# A helical minibinder against a Synechococcus antitoxin protein

The starting design is an 82-residue minibinder that lays helix 1 along its target, with helix 2 alongside. The target is an antitoxin Xre/MbcA/ParS toxin-binding domain-containing protein from an unclassified Synechococcus, possibly just one domain of it.

Starting design: SERIKERLDKLLEKLYEEMEKVQVAFVTEYFKVTIAIYKSEDEEEKEELSEFKKKSEKAYEEYQRAMEKLMDILEELLEELD

Target: MPSPLQWHEAPLAVRMDLLRRGVPANWLRQSEQAMTLTRSSLCNLLGLKVSTVNRKLLKRCLLNPDESERLMGLQHLIGQVEAVVRDCGDGSRFDAGRWLADWLQRPNRALGGDLPAEFMDTAVGREQVGRLIGAQRSGSYM

In silico complex, binder last:
């Protein structure tokens, strides 16, 4: 799987080309490890059916475009966190995946006290989460 | 009979594992080649990389079809042992 930063910084046209074809279901296992999440928790976060994911992992299938966009949308957000930390000059030891997993579970004032995790199951919701991460850069980091 | 069934199950599992390795490698390299096409400022290089990408896709599809046929045969053999 491309690193979060590689995916985040890849041209939009390149990302679209791969998503339209589908990404390996195996890449979901790498996100589980990066975020220290169970498969059930990761699927629930992204609005994926665990049974569908388990079948595709067993059969070594590609995710379909919608499933691929959900997984790689998460990868994009982790890459955004990495980019922010890199720009602060000390990102080489920062665990962006684990930080994001924790941060998604914290009530957020810009969401009226809702958890950012509740927004991760739709493309528009992930886009809003991305804006919130970007806003961290203009204020105090964290 | 149960010994043969167990060995066929292990073979099938191993073949799925190897197919997954090839798939992950192919998709990873496909992504890298697509970036190279996008970033190139040389039209001749873009055409060469695009042709390589097409040929690699076709070769991968042929590999996938051959592996699916093999897996189907092995699964039928397992069913016959039931």
């Amino acid at each position: 799987m491309p690193s979060p930063l590689q995916w985040h910084e890849a041209p939009l046209a390149v990302r679209m080309d791969l998503l339209r074809r589908g990404v390996p279901a195996n890449w979901l296992r790498q996100s589980e490890q990066a975020m220290t999440l169970t498969r059930s928790s990761l699927c629930n976060l992204l609005g994926l059916k665990v049974s569908t994911v388990n079948r595709k992992l067993l059969k070594r299938c590609l995710l379909n475009p919608d499933e691929s966009e959900r997984l790689m949308g998460l990868q994009h957000l982790i890459g955004q966190v990495e980019a922010v930390v890199r720009d602060c000059g000390d990102g080489s030891r920062f665990d962006a995946g684990r930080w994001l997993a924790d941060w998604l579970q914290r009530p957020n004032r810009a969401l009226g006290g809702d958890l950012p995790a509740e927004f991760m199951d739709t493309a528009v919701g992930r886009e809003q989460v991305g804006r919130l991460i970007g806003a961290q850069r203009s204020g105090s980091y964290m | 009979s149960e010994r043969i069934k167990e060995r066929l199950d292990k073979l099938l599992e191993k073949l799925y594992e190897e197919m997954e390795k090839v798939q992950v490698a192919f998709v990873t390299e496909y992504f890298k080649v697509t970036i190279a096409i996008y970033k190139s400022e040389d039209e001749e290089e873009k055409e060469e990389l695009s042709e390589f990408k097409k040929k690699s896709e076709k070769a991968y599809e042929e590999y996938q079809r051959a592996m699916e046929k093999l897996m189907d045969i092995l699964e039928e053999l397992l069913e016959e042992l039931d």

Binder V27 and F31 sit on a largely nonpolar patch around target L18. Toward one end, binder E20 and Q23 meet the loop bearing target R60; toward the other, binder T34, I35 and Y38 surround target V14. From helix 2, binder K53 and E57 form salt bridges with target D17 and R21, respectively.

All structures and binding outcomes here are computational estimates, and none has been measured. Every mutation is in the binder, and each trial is made on, and compared with, the best design so far.

## The nonpolar patch

Trial 1. What does F31Y do in helix 1?

Prediction: Affinity is expected to stay about the same. Tyrosine touches the same target residues as phenylalanine: P2, W7, A10, V14 and L18. The ring seems to do the work, with the hydroxyl merely tolerated. F31 stays.

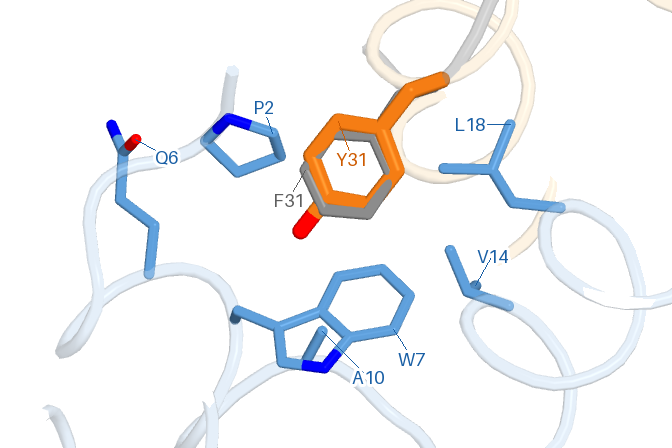
F31Y among target P2, W7, A10, V14 and L18, with the old side chain gray, the new one orange and target residues blue. Here and below, any dashes link polar atoms that lie close in one sampled model; only those that persist from model to model count as bonds in the text.

Trial 2. How does V27M, one turn away, fare?

Prediction: Little change in affinity is expected. Valine rests on target L18, P24 and W27. The longer methionine trades L18 for target R21, while binder F31 picks up target Q6. The exchange looks even, and V27 is kept.

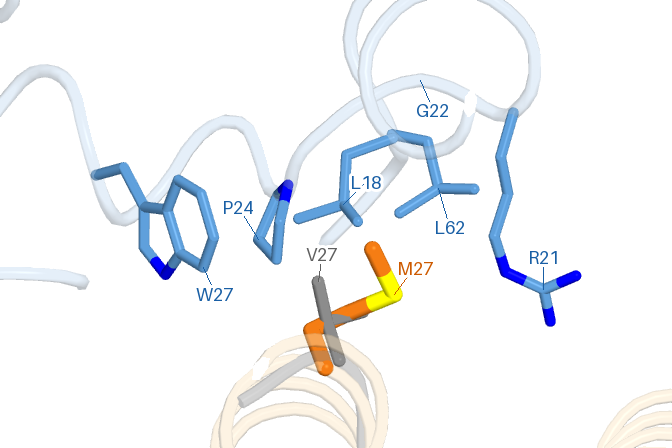
V27M with target L18, R21, P24 and W27.

Trial 3. What happens when V27F and F31Q come together?

Prediction: The pair is expected to reduce affinity sharply and is discarded. The binder can no longer be placed reliably, so its new contacts are unknown. Phenylalanine may crowd the space by target L18 and W27, or polar glutamine may be a poor substitute for the ring at 31.

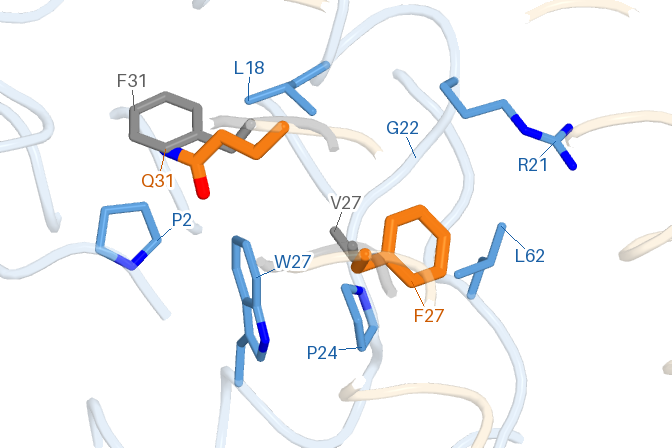
V27F and F31Q with target P2, L18, P24 and W27.

## Around the target's arginines and V14

Trial 4. What follows from E57S in helix 2?

Prediction: This mutation is expected to enhance affinity and is carried forward. Glutamate lies against target R21 and forms a salt bridge with it, whereas serine only grazes it. The contacts do not explain the gain, but they suggest that this salt bridge is dispensable.

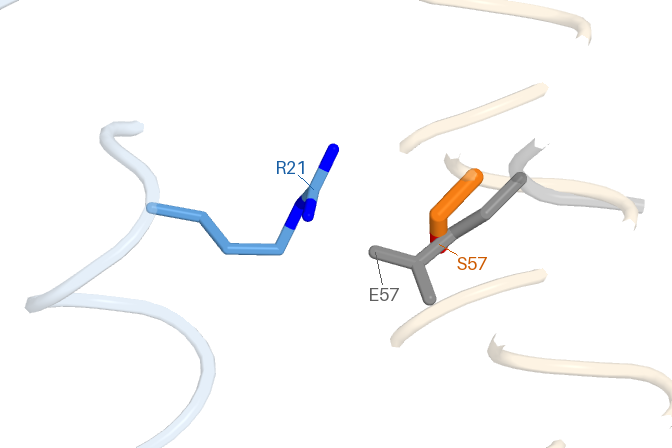
E57S beside target R21.

Trial 5. What do Q23R and Y30K do in helix 1?

Prediction: A large reduction in affinity is expected, and both are dropped. Q23 normally hydrogen-bonds to the backbone of target R60 and touches target P24 and L62. Y30 hydrogen-bonds to target D17 and covers target L18 and R21. No dependable bound arrangement emerges for the variant. Positive charges near target arginines may be unfavorable, though neither mutation can be singled out.

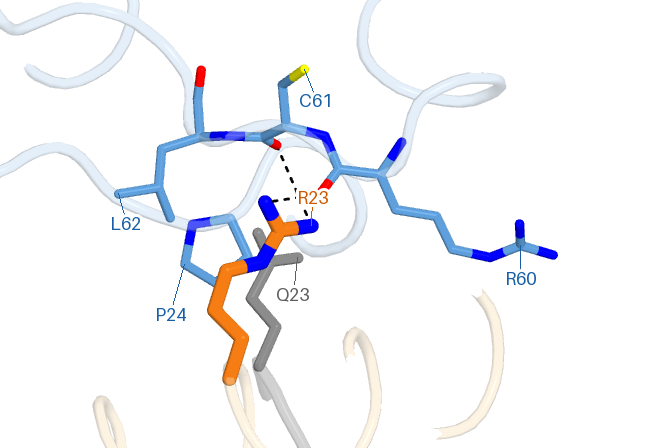
Q23R with target P24, R60, C61 and L62.

Trial 6. Does E17D, earlier in helix 1, matter?

Prediction: It is expected to enhance affinity, so it joins the best design so far. The glutamate has no consistent partner, but the aspartate forms a salt bridge with target R60. The shorter side chain probably holds the same charge in a more useful place.

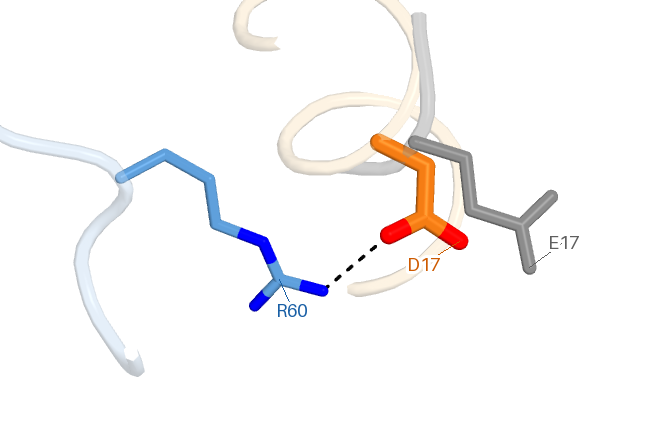
E17D beside target R60.

Trial 7. How does Q23S fare alongside T28M?

Prediction: Together they are expected to reduce affinity, and neither is kept. Serine loses the hydrogen bond to target R60 and scarcely reaches target P24 and L62. Methionine lies against target M1, P2 and W27, where threonine makes little contact. Binder Y16 also loses a hydrogen bond to target K59. The added packing apparently fails to cover the losses.

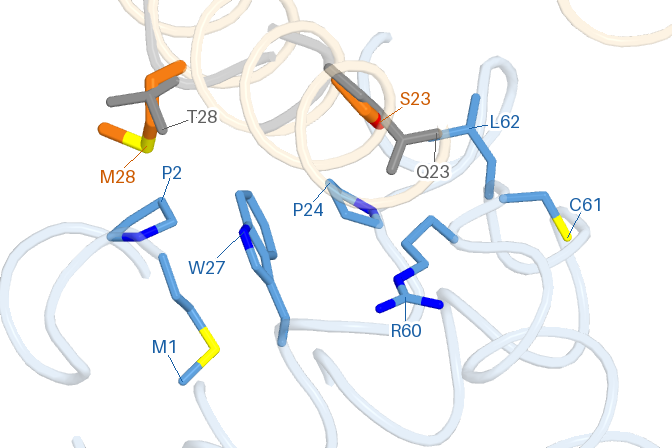
Q23S and T28M with target M1, P2, P24, W27, R60 and L62.

Trial 8. What about I35L in helix 1 with E61D in helix 2?

Prediction: Enhanced affinity is expected, and both are carried forward. Leucine keeps isoleucine's contact with target V14 and adds target P11, while aspartate preserves glutamate's salt bridge to target R21. Binder F26 now meets R21 too, though binder Y16 loses its hydrogen bond to target K59. Broader packing may explain the gain, but the two mutations share the credit.

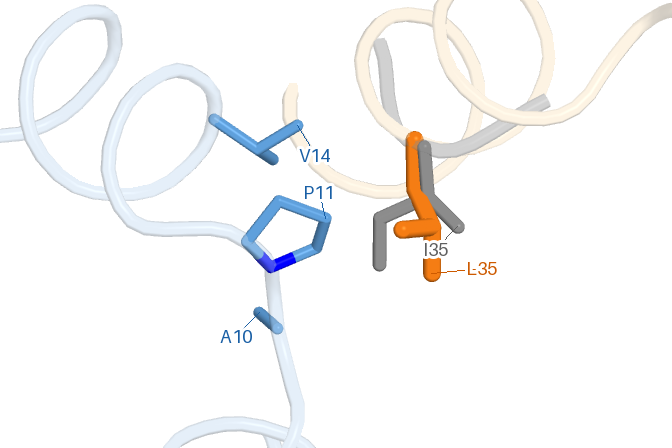
I35L with target A10, P11 and V14.

## Near target D17, R21 and N26

Trial 9. What is the effect of T34K in helix 1?

Prediction: The mutation is expected to reduce affinity, so T34 stays. Both side chains touch target V14 and D17, and lysine forms no salt bridge with that aspartate. The contacts leave the loss unexplained; a long, charged side chain may fit poorly beside V14.

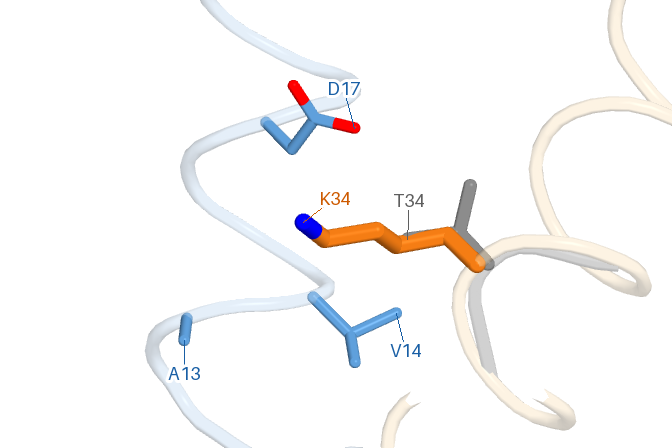
T34K with target A13, V14 and D17.

Trial 10. How does V24N change things in helix 1?

Prediction: It is expected to leave affinity essentially unchanged and is not adopted. Valine's packing against target P24 and N26 gives way to a hydrogen bond with N26. One kind of contact seems to compensate for the other.

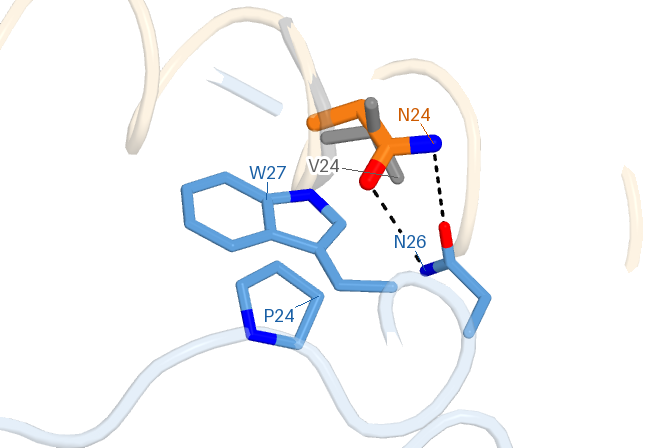
V24N with target P24, N26 and W27.

Trial 11. What results from combining Q23S and T34K?

Prediction: Affinity is expected to fall steeply, and the pair is set aside. Serine again lacks glutamine's hydrogen bond and most of its packing, while lysine still touches target V14 and D17. Binder E20 also loses its salt bridge to target R60. The drop exceeds that of T34K alone, suggesting that the penalties accumulate.

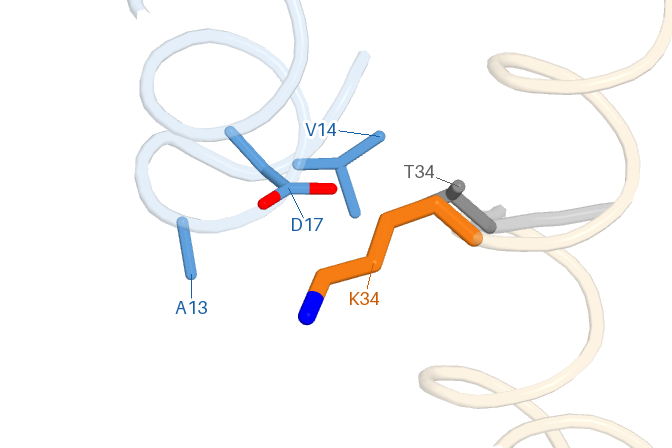
T34K with target A13, V14 and D17.

Trial 12. Does Y60F in helix 2 make a difference?

Prediction: No appreciable change in affinity is expected, and Y60 remains. Either ring only brushes target R21, so the hydroxyl probably contributes little.

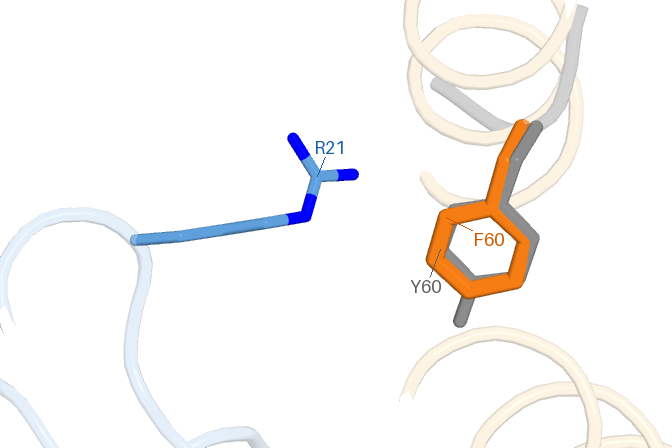
Y60F beside target R21.

Trial 13. What happens when V24N is paired with V27G?

Prediction: This combination is expected to reduce affinity greatly and is rejected. Asparagine hydrogen-bonds to target N26 and W27, but glycine gives up nearly all of valine's packing on target L18, P24 and W27. Binder E13 also loses a salt bridge to target R60. Since V24N alone is neutral, glycine is the likely cause: it leaves a gap and can loosen a helix.

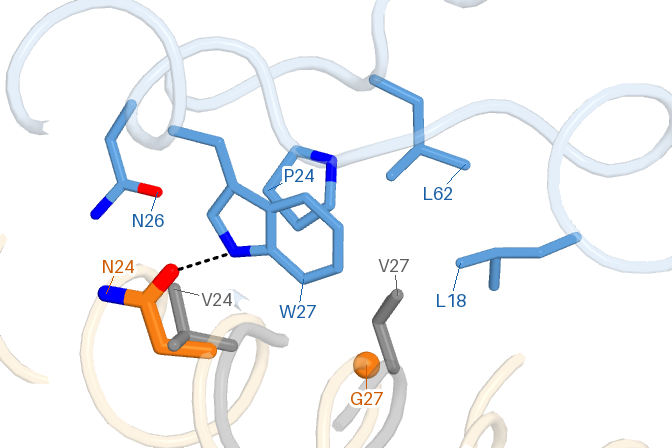
V24N and V27G with target L18, P24, N26 and W27.

## Around binder positions 23 and 34

Trial 14. What does Q23S do by itself?

Prediction: On its own it is expected to reduce affinity, so Q23 is retained. Serine only skims target P24, R60 and L62, and the backbone hydrogen bond disappears. Being polar is evidently not enough here; glutamine's reach seems to matter.

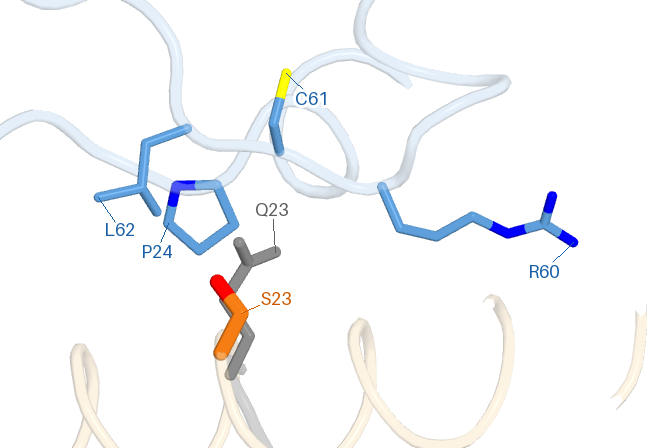
Q23S with target P24, R60, C61 and L62.

Trial 15. How does T34S fare?

Prediction: Expected affinity holds about level, and T34 is kept. Serine still touches target V14 but no longer target D17, while binder L35 shifts from target P11 to A10. Taken with T34K, this suggests that a small, uncharged side chain suits the site.

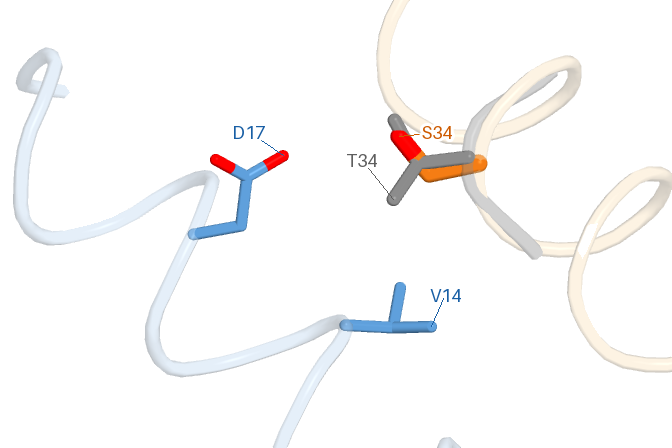
T34S with target V14 and D17.

Trial 16. What does T34K do together with E45K in helix 2?

Prediction: The two are expected to reduce affinity and are not taken up. Lysine 34 again meets target V14 and D17, while neither residue at binder position 45 has a lasting target contact. The outcome resembles T34K alone, so that mutation probably accounts for it.

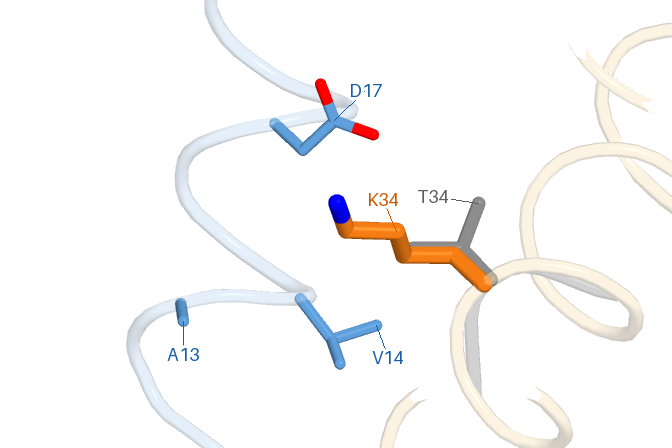
T34K with target A13, V14 and D17.

Trial 17. What comes of Q23D with F26W in helix 1?

Prediction: Severely reduced affinity is expected, so neither is adopted. Aspartate loses glutamine's hydrogen bond and hardly reaches target P24 and R60. Tryptophan rests on target R21, as phenylalanine does. Binder E20 gains a hydrogen bond to target N26, but binder V24 loses target P24 and binder V27 loses target L18. The short aspartate, the larger ring or both may unseat the helix.

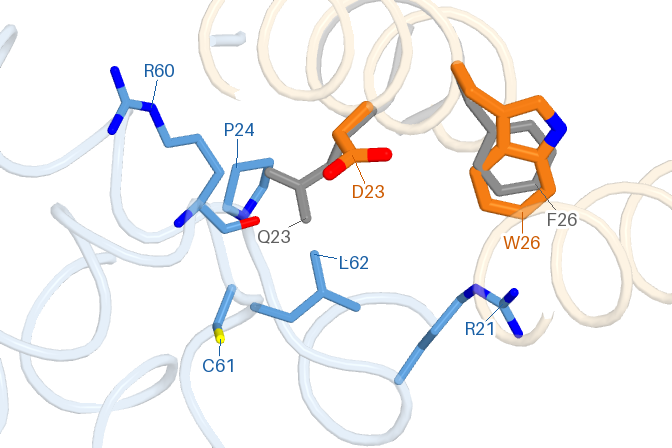
Q23D and F26W with target R21, P24, R60 and L62.

## What this target wants from a binder

The best design overall comes from trial 8 and carries E17D, I35L, E57S and E61D. Its interface is modelled with confidence, and these mutations together are expected to enhance affinity greatly over the start.

Final design: SERIKERLDKLLEKLYDEMEKVQVAFVTEYFKVTLAIYKSEDEEEKEELSEFKKKSSKAYDEYQRAMEKLMDILEELLEELD

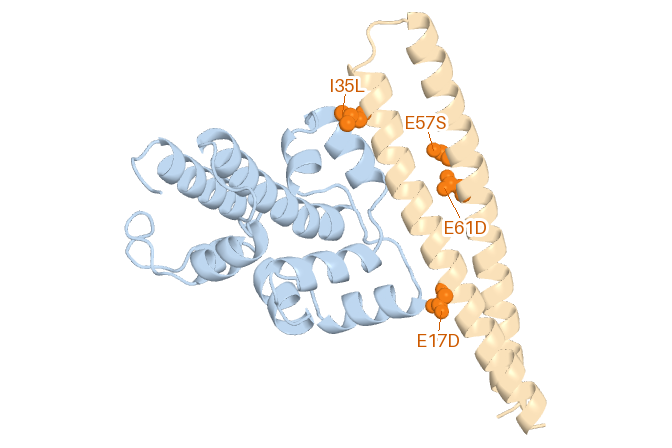
The whole final complex, with the target pale blue, the binder pale orange and side chains that differ from the start as orange spheres.

The predictions favor a nonpolar face on helix 1: valine or methionine at binder position 27 against target P24 and W27, and an aromatic ring at 31 against target W7, V14 and L18. Binder L35 and Y38 extend this face to target P11. Glutamine is preferred at 23, where it reaches the backbone of target R60, and threonine or serine at 34. Binder Y30 bridges target D17 and L18, though it is never varied alone.

Around this core, the favored design offers acids to the target's basic residues: binder E13, D17 and E20 to R60, binder D61 to R21, and binder E75 to K59. Binder K53 pairs with target D17. Not every salt bridge helps, since serine is favored over glutamate at 57.

The predictions argue against lysine at 34, a short side chain at 23 and, most likely, glycine at 27. They also disfavor the pairs V27F with F31Q, Q23R with Y30K, and Q23D with F26W, without showing how the cost divides within each.